Nanobody mutations against a Cystobacterineae DUF3396 protein

The surface covered by the nanobody was made of helical residues, a short loop and part of a strand, with nonpolar side chains lying among serines and arginines. It belonged to the target, a DUF3396 domain-containing protein from Cystobacterineae.

Target sequence: MDGAGWAHIRSQMQGSSPIIILKDDPAGASPYRFEYFGKDLEAPFFIDNPHAVCALEFWLPTGFLEERGPARVRELALALAAPLPFNSGHVSLSLNALHQLAGVSDELRQLRLRYPGLDVHALGHLGLHIGTRIRGPHWVTFLGPPVLGELGGVPGLSSRLISPDISVQPLDAERALVTLGEWPEAGDTTRGLTLPLHRELARVLEPWLYHEPPLRDPVANADTLRWERRFLD

Starting nanobody (VHH) sequence: EVQLVESGGGLVQPGGSLTLSCAASGFSSSKYAMAWYRQAPGKKRELVAGIYDDGSTEYMDSVKGRFTISRDNAKNSVYLQMNSLRAEDTAVYYCATNSYSGNETEFVWGQGTLVTVSS

Computed backbone of the complex, before any changes:
């Protein structure tokens, strides 16, 4: 990042809805990417939306995971998240796709039903609707206020878990990080790869899981409901 | 000190029954999810059954309808009733829970009890 890049970021942060997108490949699907969707939550546009939040995401290529290992990915995610007053967050395998292209949304809906461990989302949309709910479970789930407190903190959460492969690491009195096994996994419903750790955590988190607003397309809406309950069925 | 002590293992014929017990000490087990795991020779340790703080239960597919997990809060104990035992149920069975103290979590295992199903 050079000095002109920092001046641009500072200018965007002065607005009521800053949007910052940094890419290593401007031609489209960038393997290294950062997105931030900020909001002045007291501004007139947002004051009547109790579900609007600031949101950010980092994208890393699978080569980073393969070369540096899952522990390094988790360490990086923790380092990036720890200074943030997050309500929730996660680290997951994901698909890098352009959601606005015709036909892509249909294919993505089918892929996430087959591969329940993958995350597919639009960050800007999510930031308008998720509030303090959890989009999960995922390989790594960040839990903060109010959900971690409503679970009974780390002691309450830990007492509801029975797998030694689920790790709960407190960050401070109000925030924790949950890890599901050593490696992120996509699963595969056609091969019976059901992700039992994800299912265990989903049972605990069920009252706090995020649900998409109803979609106009009945097929897309039904697929979304099926996906949301993919670890609870 | 959190401790789990299993008992009730032994040799049984196919189709027979056993009840495993897990006595907990050093904490109130009623506030914790409790689990039975098993490990057969040369195999990974696997979840057999779990009982959660709200009383709900979970079973691996191959034992559903044959095994029942239960707890007795007055005795601070958890049980595994195993019916219609098969040779493939032969394993060391472990009681387990997720303990929290000193701002850290620690998964706690019992010593294990051997179940052998053989004709």
């Amino acid at each position: 990042m050079d000095g002109a890049g920092w001046a641009h970021i500072r200018s965007q942060m002065q607005g009521s809805s800053p949007i910052i997108i940094l890419k290593d490949d401007p031609a489209g699907a960038s393997p290294y990417r950062f997105e931030y969707f900020g909001k002045d939550l007291e501004a007139p546009f947002f004051i009547d939306n109790p579900h609007a939040v600031c949101a950010l995401e980092f994208w890393l290529p699978t080569g980073f995971l393969e070369e540096r290992g899952p522990a390094r990915v988790r360490e990086l995610a923790l380092a990036l998240a720890a200074p943030l007053p997050f309500n929730s967050g996660h680290v997951s395998l994901s698909l890098n796709a352009l959601h606005q292209l015709a036909g892509v949304s249909d294919e993505l809906r089918q892929l996430r039903l087959r591969y329940p461990g993958l995350d597919v989302h639009a960050l800007g949309h999510l930031g308008l609707h998720i509030g303090t709910r959890i989009r999960g479970p995922h390989w790594v789930t960040f839990l903060g206020p109010p959900v971690l407190g409503e679970l009974g903190g780390v002691p309450g959460l830990s007492s509801r878990l029975i797998s030694p492969d689920i790790s709960v690491q407190p960050l401070d009195a109000e925030r924790a990080l949950v890890t599901l096994g050593e490696w992120p996994e996509a699963g595969d419903t056609t091969r019976g790869l059901t992700l039992p750790l994800h299912r265990e955590l989903a049972r605990v988190l069920e009252p706090w899981l995020y649900h998409e607003p109803p979609l106009r397309d009945p097929v897309a809406n039904a697929d979304t409901l099926r996906w949301e309950r993919r670890f609870l069925d | 000190e959190v401790q789990l002590v299993e008992s009730g293992g032994g040799l049984v014929q196919p189709g027979g029954s056993l009840t495993l017990s897990c006595a907990a000490s050093g904490f109130s087990s009623s506030k914790y999810a409790m689990a039975w795991y098993r490990q057969a020779p040369g195999k990974k340790r696997e979840l057999v059954a779990g009982i959660y703080d709200d009383g709900s239960t979970e079973y691996m597919d191959s034992v559903k309808g044959r095994f029942t997990i239960s707890r007795d809060n007055a005795k601070n104990s958890v049980y595994l009733q195993m019916n219609s035992l098969r040779a493939e149920d032969t394993a060391v069975y472990y009681c387990a829970t997720n303990s929290y103290s000193g701002n850290e979590t620690e998964f706690v295992w019992g010593q294990g009890t051997l179940v052998t199903v053989s004709s």

All structures and all rises and falls in binding were computed, and none was checked by experiment. Numbering runs sequentially along each chain, not by an antibody scheme.

In the starting model, the target loop from Ile162 to Pro164 rested against the binder's framework residues Tyr37, Leu47 and Trp109, together with Ala35, Tyr52 and Phe107 from the binding loops CDR1, CDR2 and CDR3, respectively. CDR1 and CDR3 also met the target's helical residues between Val154 and Arg160. This nanobody was the first working design, the best so far on which each new design was built.

The first design changed serine 99 to aspartate in CDR3, and computed binding went down. Ser99 had made no lasting contact with the target, and the mutant could not be placed reliably, so the contacts offered no explanation. The mutation was dropped.

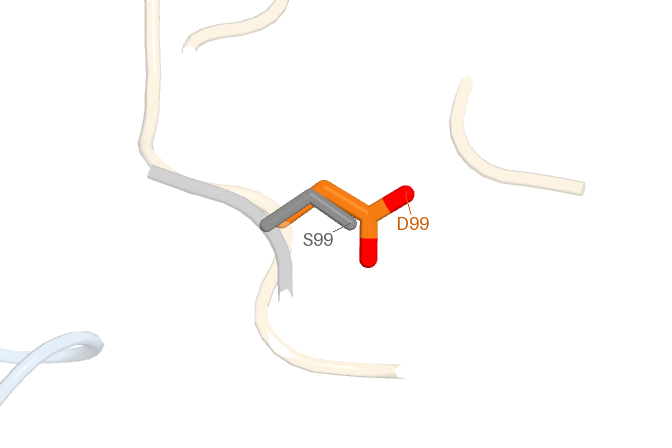
Serine 99 to aspartate, with the old side chain gray and the new one orange; target residues, blue in close-ups, are too distant to appear here. Each close-up shows one of several predicted models, with close polar atoms joined by dashes; the text goes by what most predictions agree on, which may be fewer bonds.

Mutating asparagine 98 to lysine in CDR3 lowered computed binding. Asn98 had rested against target Ser158 and hydrogen-bonded to its backbone, whereas the lysine variant gave no dependable complex. A long, charged side chain may have been a poor substitute for a short amide so near the target backbone. Asn98 stayed.

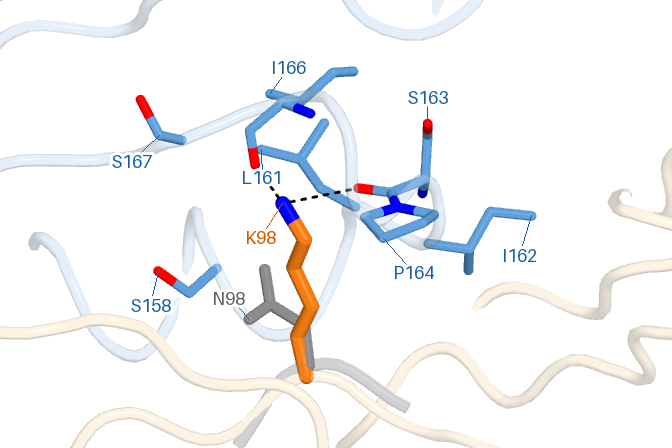
Asparagine 98 to lysine, with target residues including Ser158, Leu161 and Ile162.

The next design combined tyrosine 32 to phenylalanine in CDR1 with glycine 50 to isoleucine in CDR2. Computed binding fell. Tyr32 had lain against target Ser159 and Gly50 had grazed target Ile162, but their replacements could not be located with confidence. Added bulk at position 50 might have crowded Ile162, although the two effects could not be separated. Neither mutation was kept.

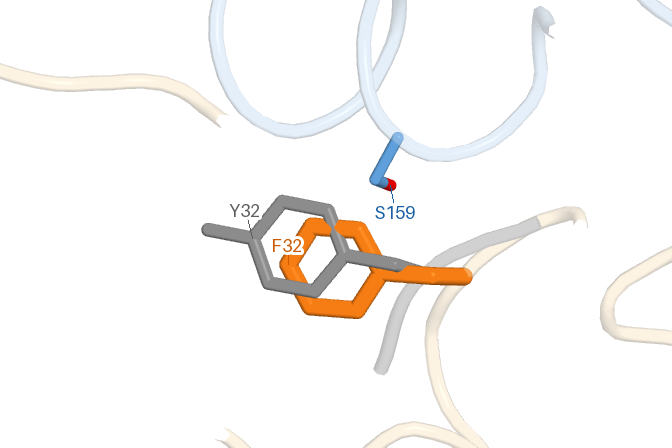
Tyrosine 32 to phenylalanine, beside target Ser159.

With tyrosine 32 to asparagine, computed binding went up. The asparagine sat against target Ser159 just as the tyrosine had, so that contact did not explain the gain, though a smaller polar side chain may have fitted more easily beside the serine. This became the working design, and in its model binder Asn98 also hydrogen-bonded to the backbone of target Leu161.

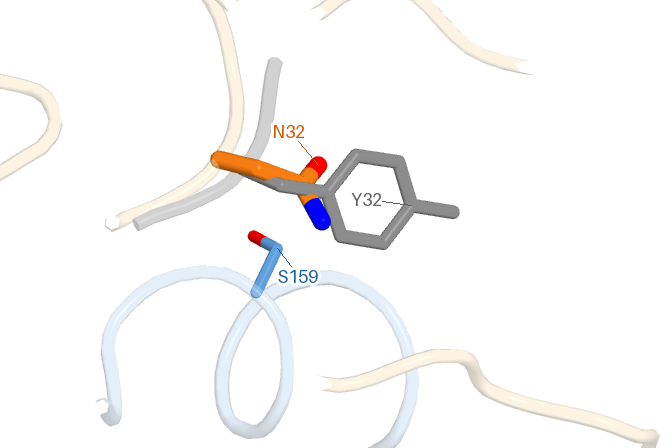
Tyrosine 32 to asparagine, beside target Ser159.

Changing the new asparagine 32 to histidine left computed binding about the same. Histidine preserved the contact with target Ser159, suggesting that either polar residue could serve there. Elsewhere, the bond from binder Asn98 to target Leu161 disappeared at no evident cost. The working design retained Asn32.

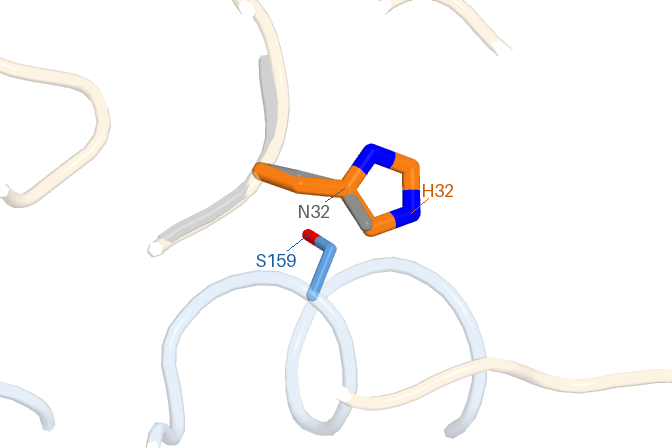
Asparagine 32 to histidine, next to target Ser159.

In CDR3, tyrosine 100 to leucine brought computed binding down. The tyrosine had covered Val154 and Pro155 on the target helix, while leucine only brushed Pro155. Flat aromatic rings often stack well against proline, and a branched side chain probably matched this patch less closely. Tyr100 remained.

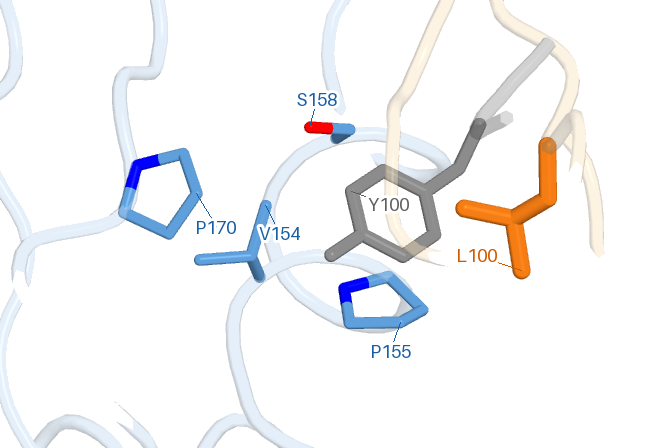
Tyrosine 100 to leucine, with target Val154, Pro155, Ser158 and Pro170.

At the same position, tyrosine 100 to histidine made little difference to computed binding. Histidine stayed against target Pro155 but no longer engaged Val154. This suggested that a ring on the proline mattered more than reaching the valine. The working design was unchanged.

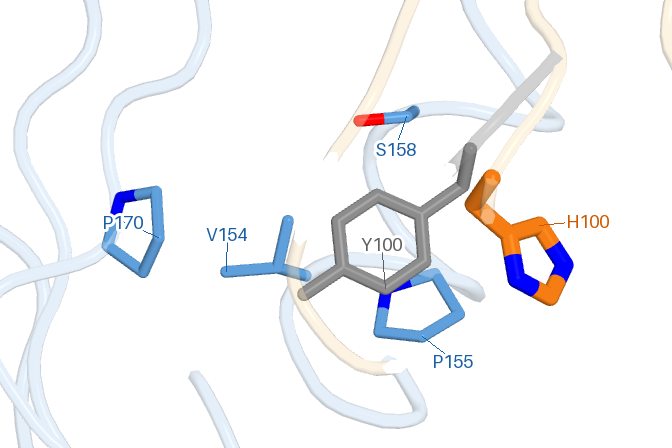
Tyrosine 100 to histidine, with target Val154, Pro155, Ser158 and Pro170.

Aspartate 54 to glutamate in CDR2 was paired with tyrosine 100 to glycine, and computed binding decreased. Asp54 had no persistent partner on the target, Tyr100 had lain over target Val154 and Pro155, and the double mutant's position was uncertain. Loss of the ring was a plausible cause, but neither mutation was tested alone. Both were discarded.

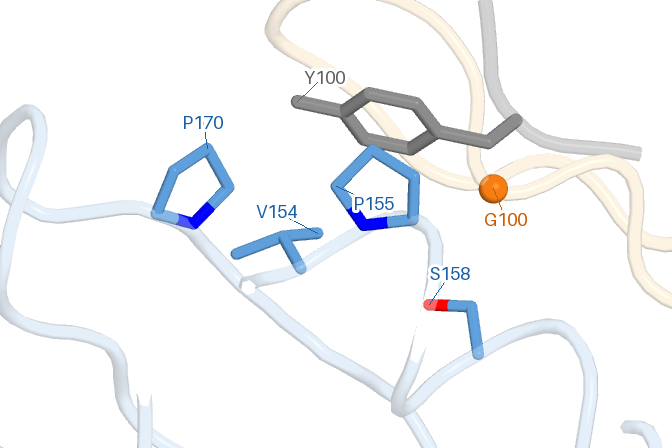
Tyrosine 100 to glycine, near target Val154, Pro155, Ser158 and Pro170.

A design carrying alanine 35 to lysine in CDR1 and serine 56 to isoleucine in CDR2 sent computed binding sharply down. Ala35 had fitted against target Ile162, and Ser56 had only skimmed target Arg203. No trustworthy arrangement emerged for the mutant. A long, charged side chain would be expected to sit badly against the nonpolar Ile162, although the change at position 56 could also have contributed. The pair was set aside.

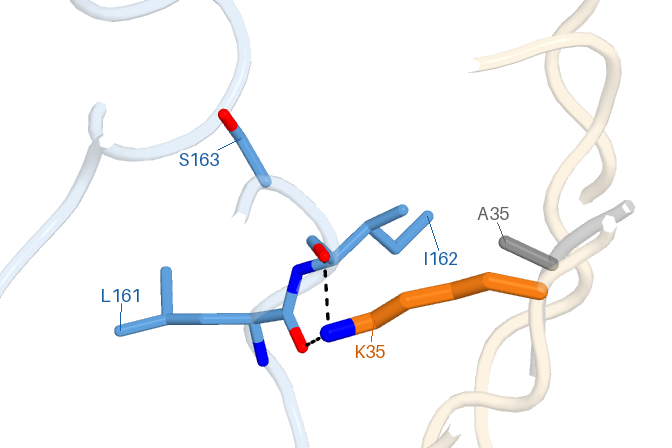
Alanine 35 to lysine, with target Leu161, Ile162 and Ser163.

When lysine 31 to leucine and asparagine 32 to histidine were made together in CDR1, computed binding held roughly level. Both before and after, position 31 made glancing contact with target Ser159 and position 32 leaned against it. Since histidine alone had also been neutral, the charge of Lys31 appeared to add little. Neither change was adopted.

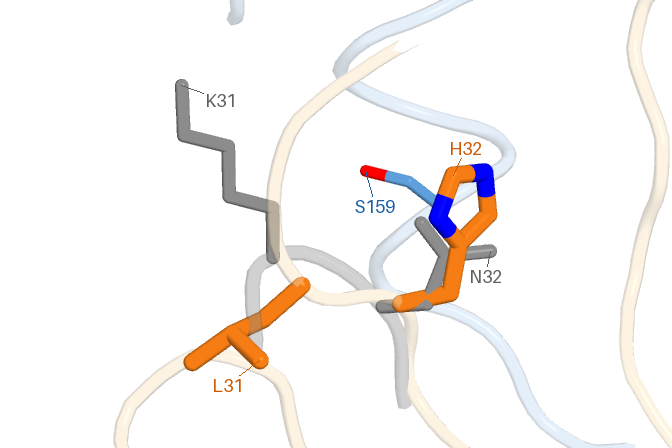
Asparagine 32 to histidine and lysine 31 to leucine, beside target Ser159.

Mutating phenylalanine 107 to tryptophan in CDR3 caused a large drop in computed binding. Phe107 had nestled against Ile162, Ser163 and Pro164 of the target loop, and with tryptophan the nanobody could not be positioned reliably. The larger double ring may not have fitted the space along that loop. Phe107 was retained.

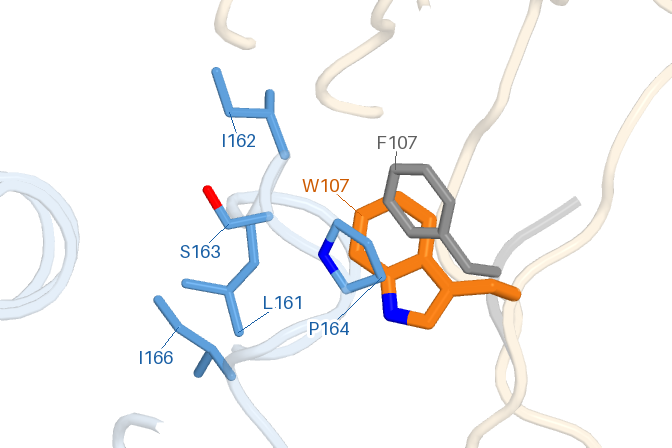
Phenylalanine 107 to tryptophan, with target residues including Ile162, Ser163 and Pro164.

Lysine 31 to histidine came next, together with asparagine 98 to leucine, and computed binding went far down. Lys31 had been at the fringe of target Ser159, while Asn98 had hydrogen-bonded to the target backbone at Ser158 and Leu161. The mutant's own contacts were unresolved. A leucine side chain cannot make those bonds, and the earlier lysine result also pointed to a need for Asn98, but a role for His31 could not be excluded. Neither was carried forward.

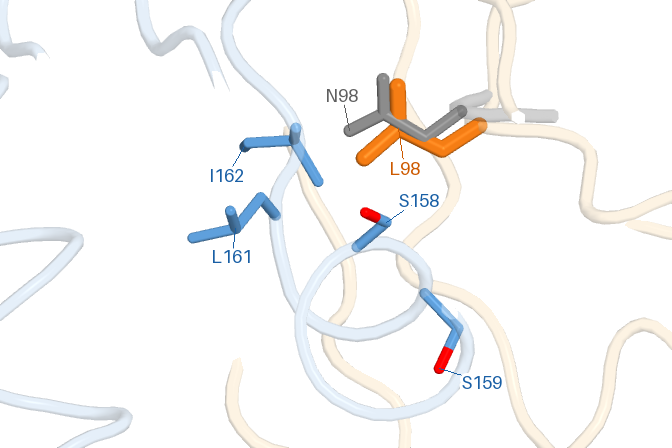
Asparagine 98 to leucine, with the variant overlaid on the earlier design's pose beside target Ser158, Ser159, Leu161 and Ile162.

After phenylalanine 107 to isoleucine, computed binding fell steeply. The phenyl ring had spanned target Ile162 through Pro164, whereas the isoleucine variant yielded no convincing complex. With both a larger aromatic and a smaller branched residue disfavored, the site seemed to need the particular shape of phenylalanine, which stayed in place.

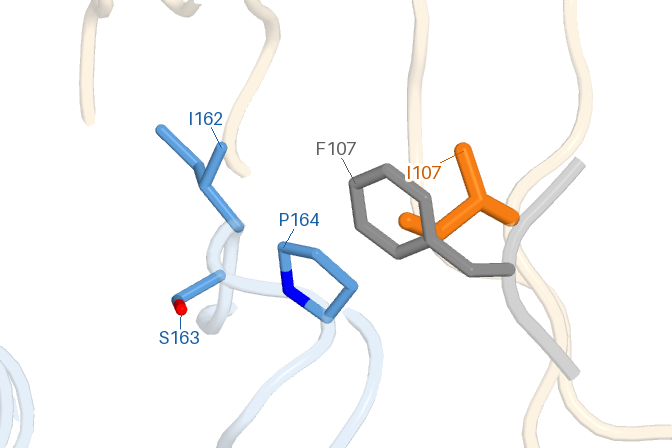
Phenylalanine 107 to isoleucine, with target Ile162, Ser163 and Pro164.

Serine 29 to phenylalanine in CDR1, combined with glycine 102 to aspartate in CDR3, raised computed binding. Neither position held a consistent contact with the target before or after, and binder Asn98 lost its bond to target Leu161, so the contacts did not account for the gain. An effect on the shape of the binder's loops was possible, but neither mutation could be credited alone. Both joined Asn32 in the working design.

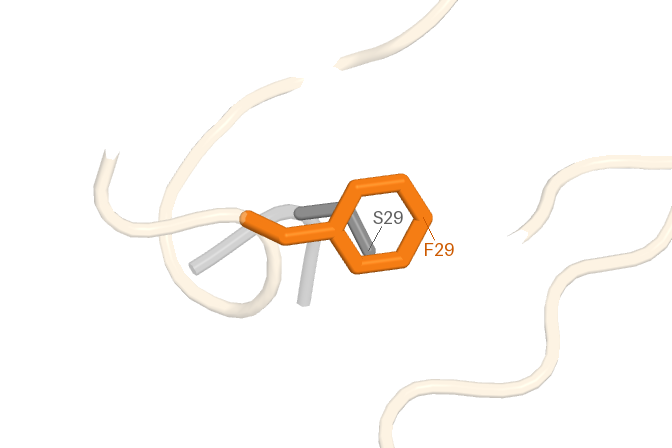
Serine 29 to phenylalanine, with no target residue near enough to be shown.

With threonine 105 to valine in CDR3, computed binding went up by a wide margin. Thr105 had hydrogen-bonded to the backbone of target Val168 in the starting model, but in the working design it made only faint contact with target Val154, Ser158 and Val168. Valine settled against Ser158 and Val168, and binder Asn98 regained its bond to the backbone of target Leu161. Valine is close to threonine in shape, with a methyl in place of the hydroxyl, so it probably traded an underused polar group for a better nonpolar fit. The mutation entered the working design.

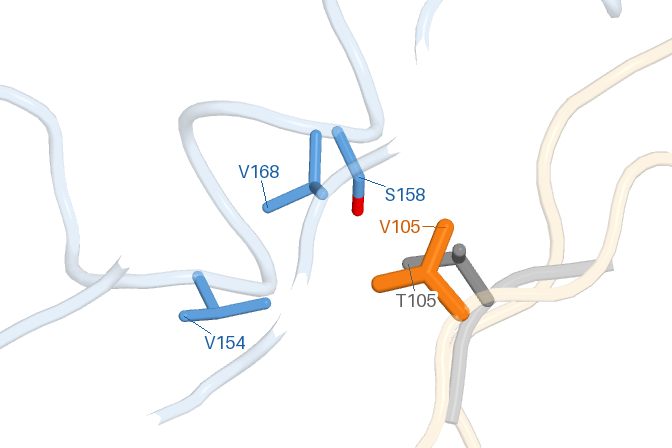
Threonine 105 to valine, with target Val154, Ser158 and Val168.

On that background, tyrosine 100 to phenylalanine left computed binding essentially unchanged. Phenylalanine covered target Val154 and Pro155 as tyrosine had, which implied that the hydroxyl was dispensable. The working design kept Tyr100.

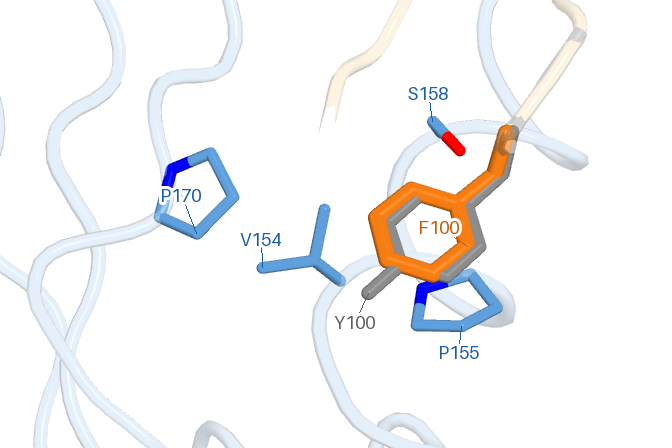
Tyrosine 100 to phenylalanine, with target Val154, Pro155, Ser158 and Pro170.

Changing tyrosine 100 to valine greatly reduced computed binding. Valine still met target Pro155 but lost Val154, and binder Asn103 came away from target Pro170. Histidine had also given up Val154 without penalty, so the missing aromatic ring, perhaps with a shift in CDR3, was the likelier cause. The mutation was not kept.

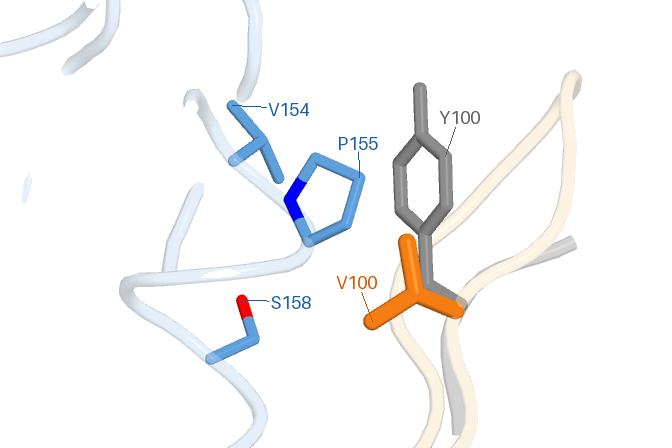
Tyrosine 100 to valine, with target Val154, Pro155 and Ser158.

The best design overall carried tyrosine 32 to asparagine, serine 29 to phenylalanine, glycine 102 to aspartate and threonine 105 to valine. Its computed binding was far above that of the starting nanobody, and its interface was predicted with confidence.

Final nanobody sequence: EVQLVESGGGLVQPGGSLTLSCAASGFSFSKNAMAWYRQAPGKKRELVAGIYDDGSTEYMDSVKGRFTISRDNAKNSVYLQMNSLRAEDTAVYYCATNSYSDNEVEFVWGQGTLVTVSS

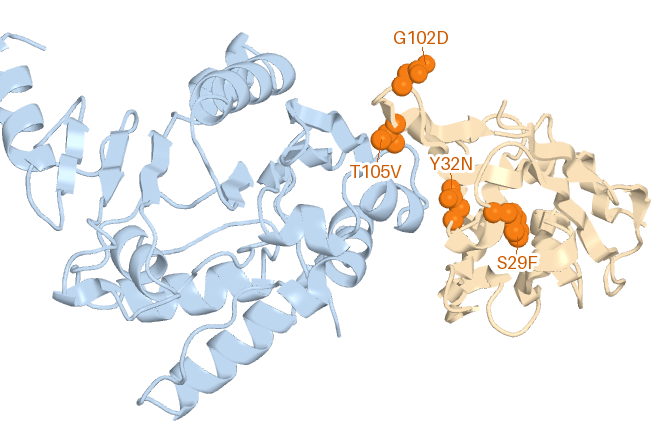
The whole final complex, with the target pale blue, the binder pale orange and the side chains that differ from the start as orange spheres.

Taken together, the predictions favored a binder that enclosed the target loop in closely fitted, largely nonpolar side chains. In the final model, binder Ala35, Leu47, Tyr52, Glu58 and Phe107 surrounded target Ile162, while binder Tyr37, Phe107 and Trp109 met target Pro164. Hydrogen bonds to the target backbone framed this core, running from Tyr37 to Ile162, from Asn98 to Ser158 and Leu161, and from the Ala33 backbone to Ser159. The binder's Lys31 backbone also bonded to target Ser159, and its Tyr52 to target Arg203.

At the binder positions tested, the predictions favored phenylalanine at 107, asparagine at 98, valine at 105 and an aromatic ring at 100, whether tyrosine, phenylalanine or histidine. Asparagine or histidine suited position 32, and Phe29 with Asp102 helped as a pair for reasons the contacts left open. The predictions argued against leucine or valine at 100, tryptophan or isoleucine at 107, lysine at 98 and aspartate at 99. Large side chains at 35 or 50, next to target Ile162, and leucine at 98 also looked best avoided, though that evidence came only from paired mutations.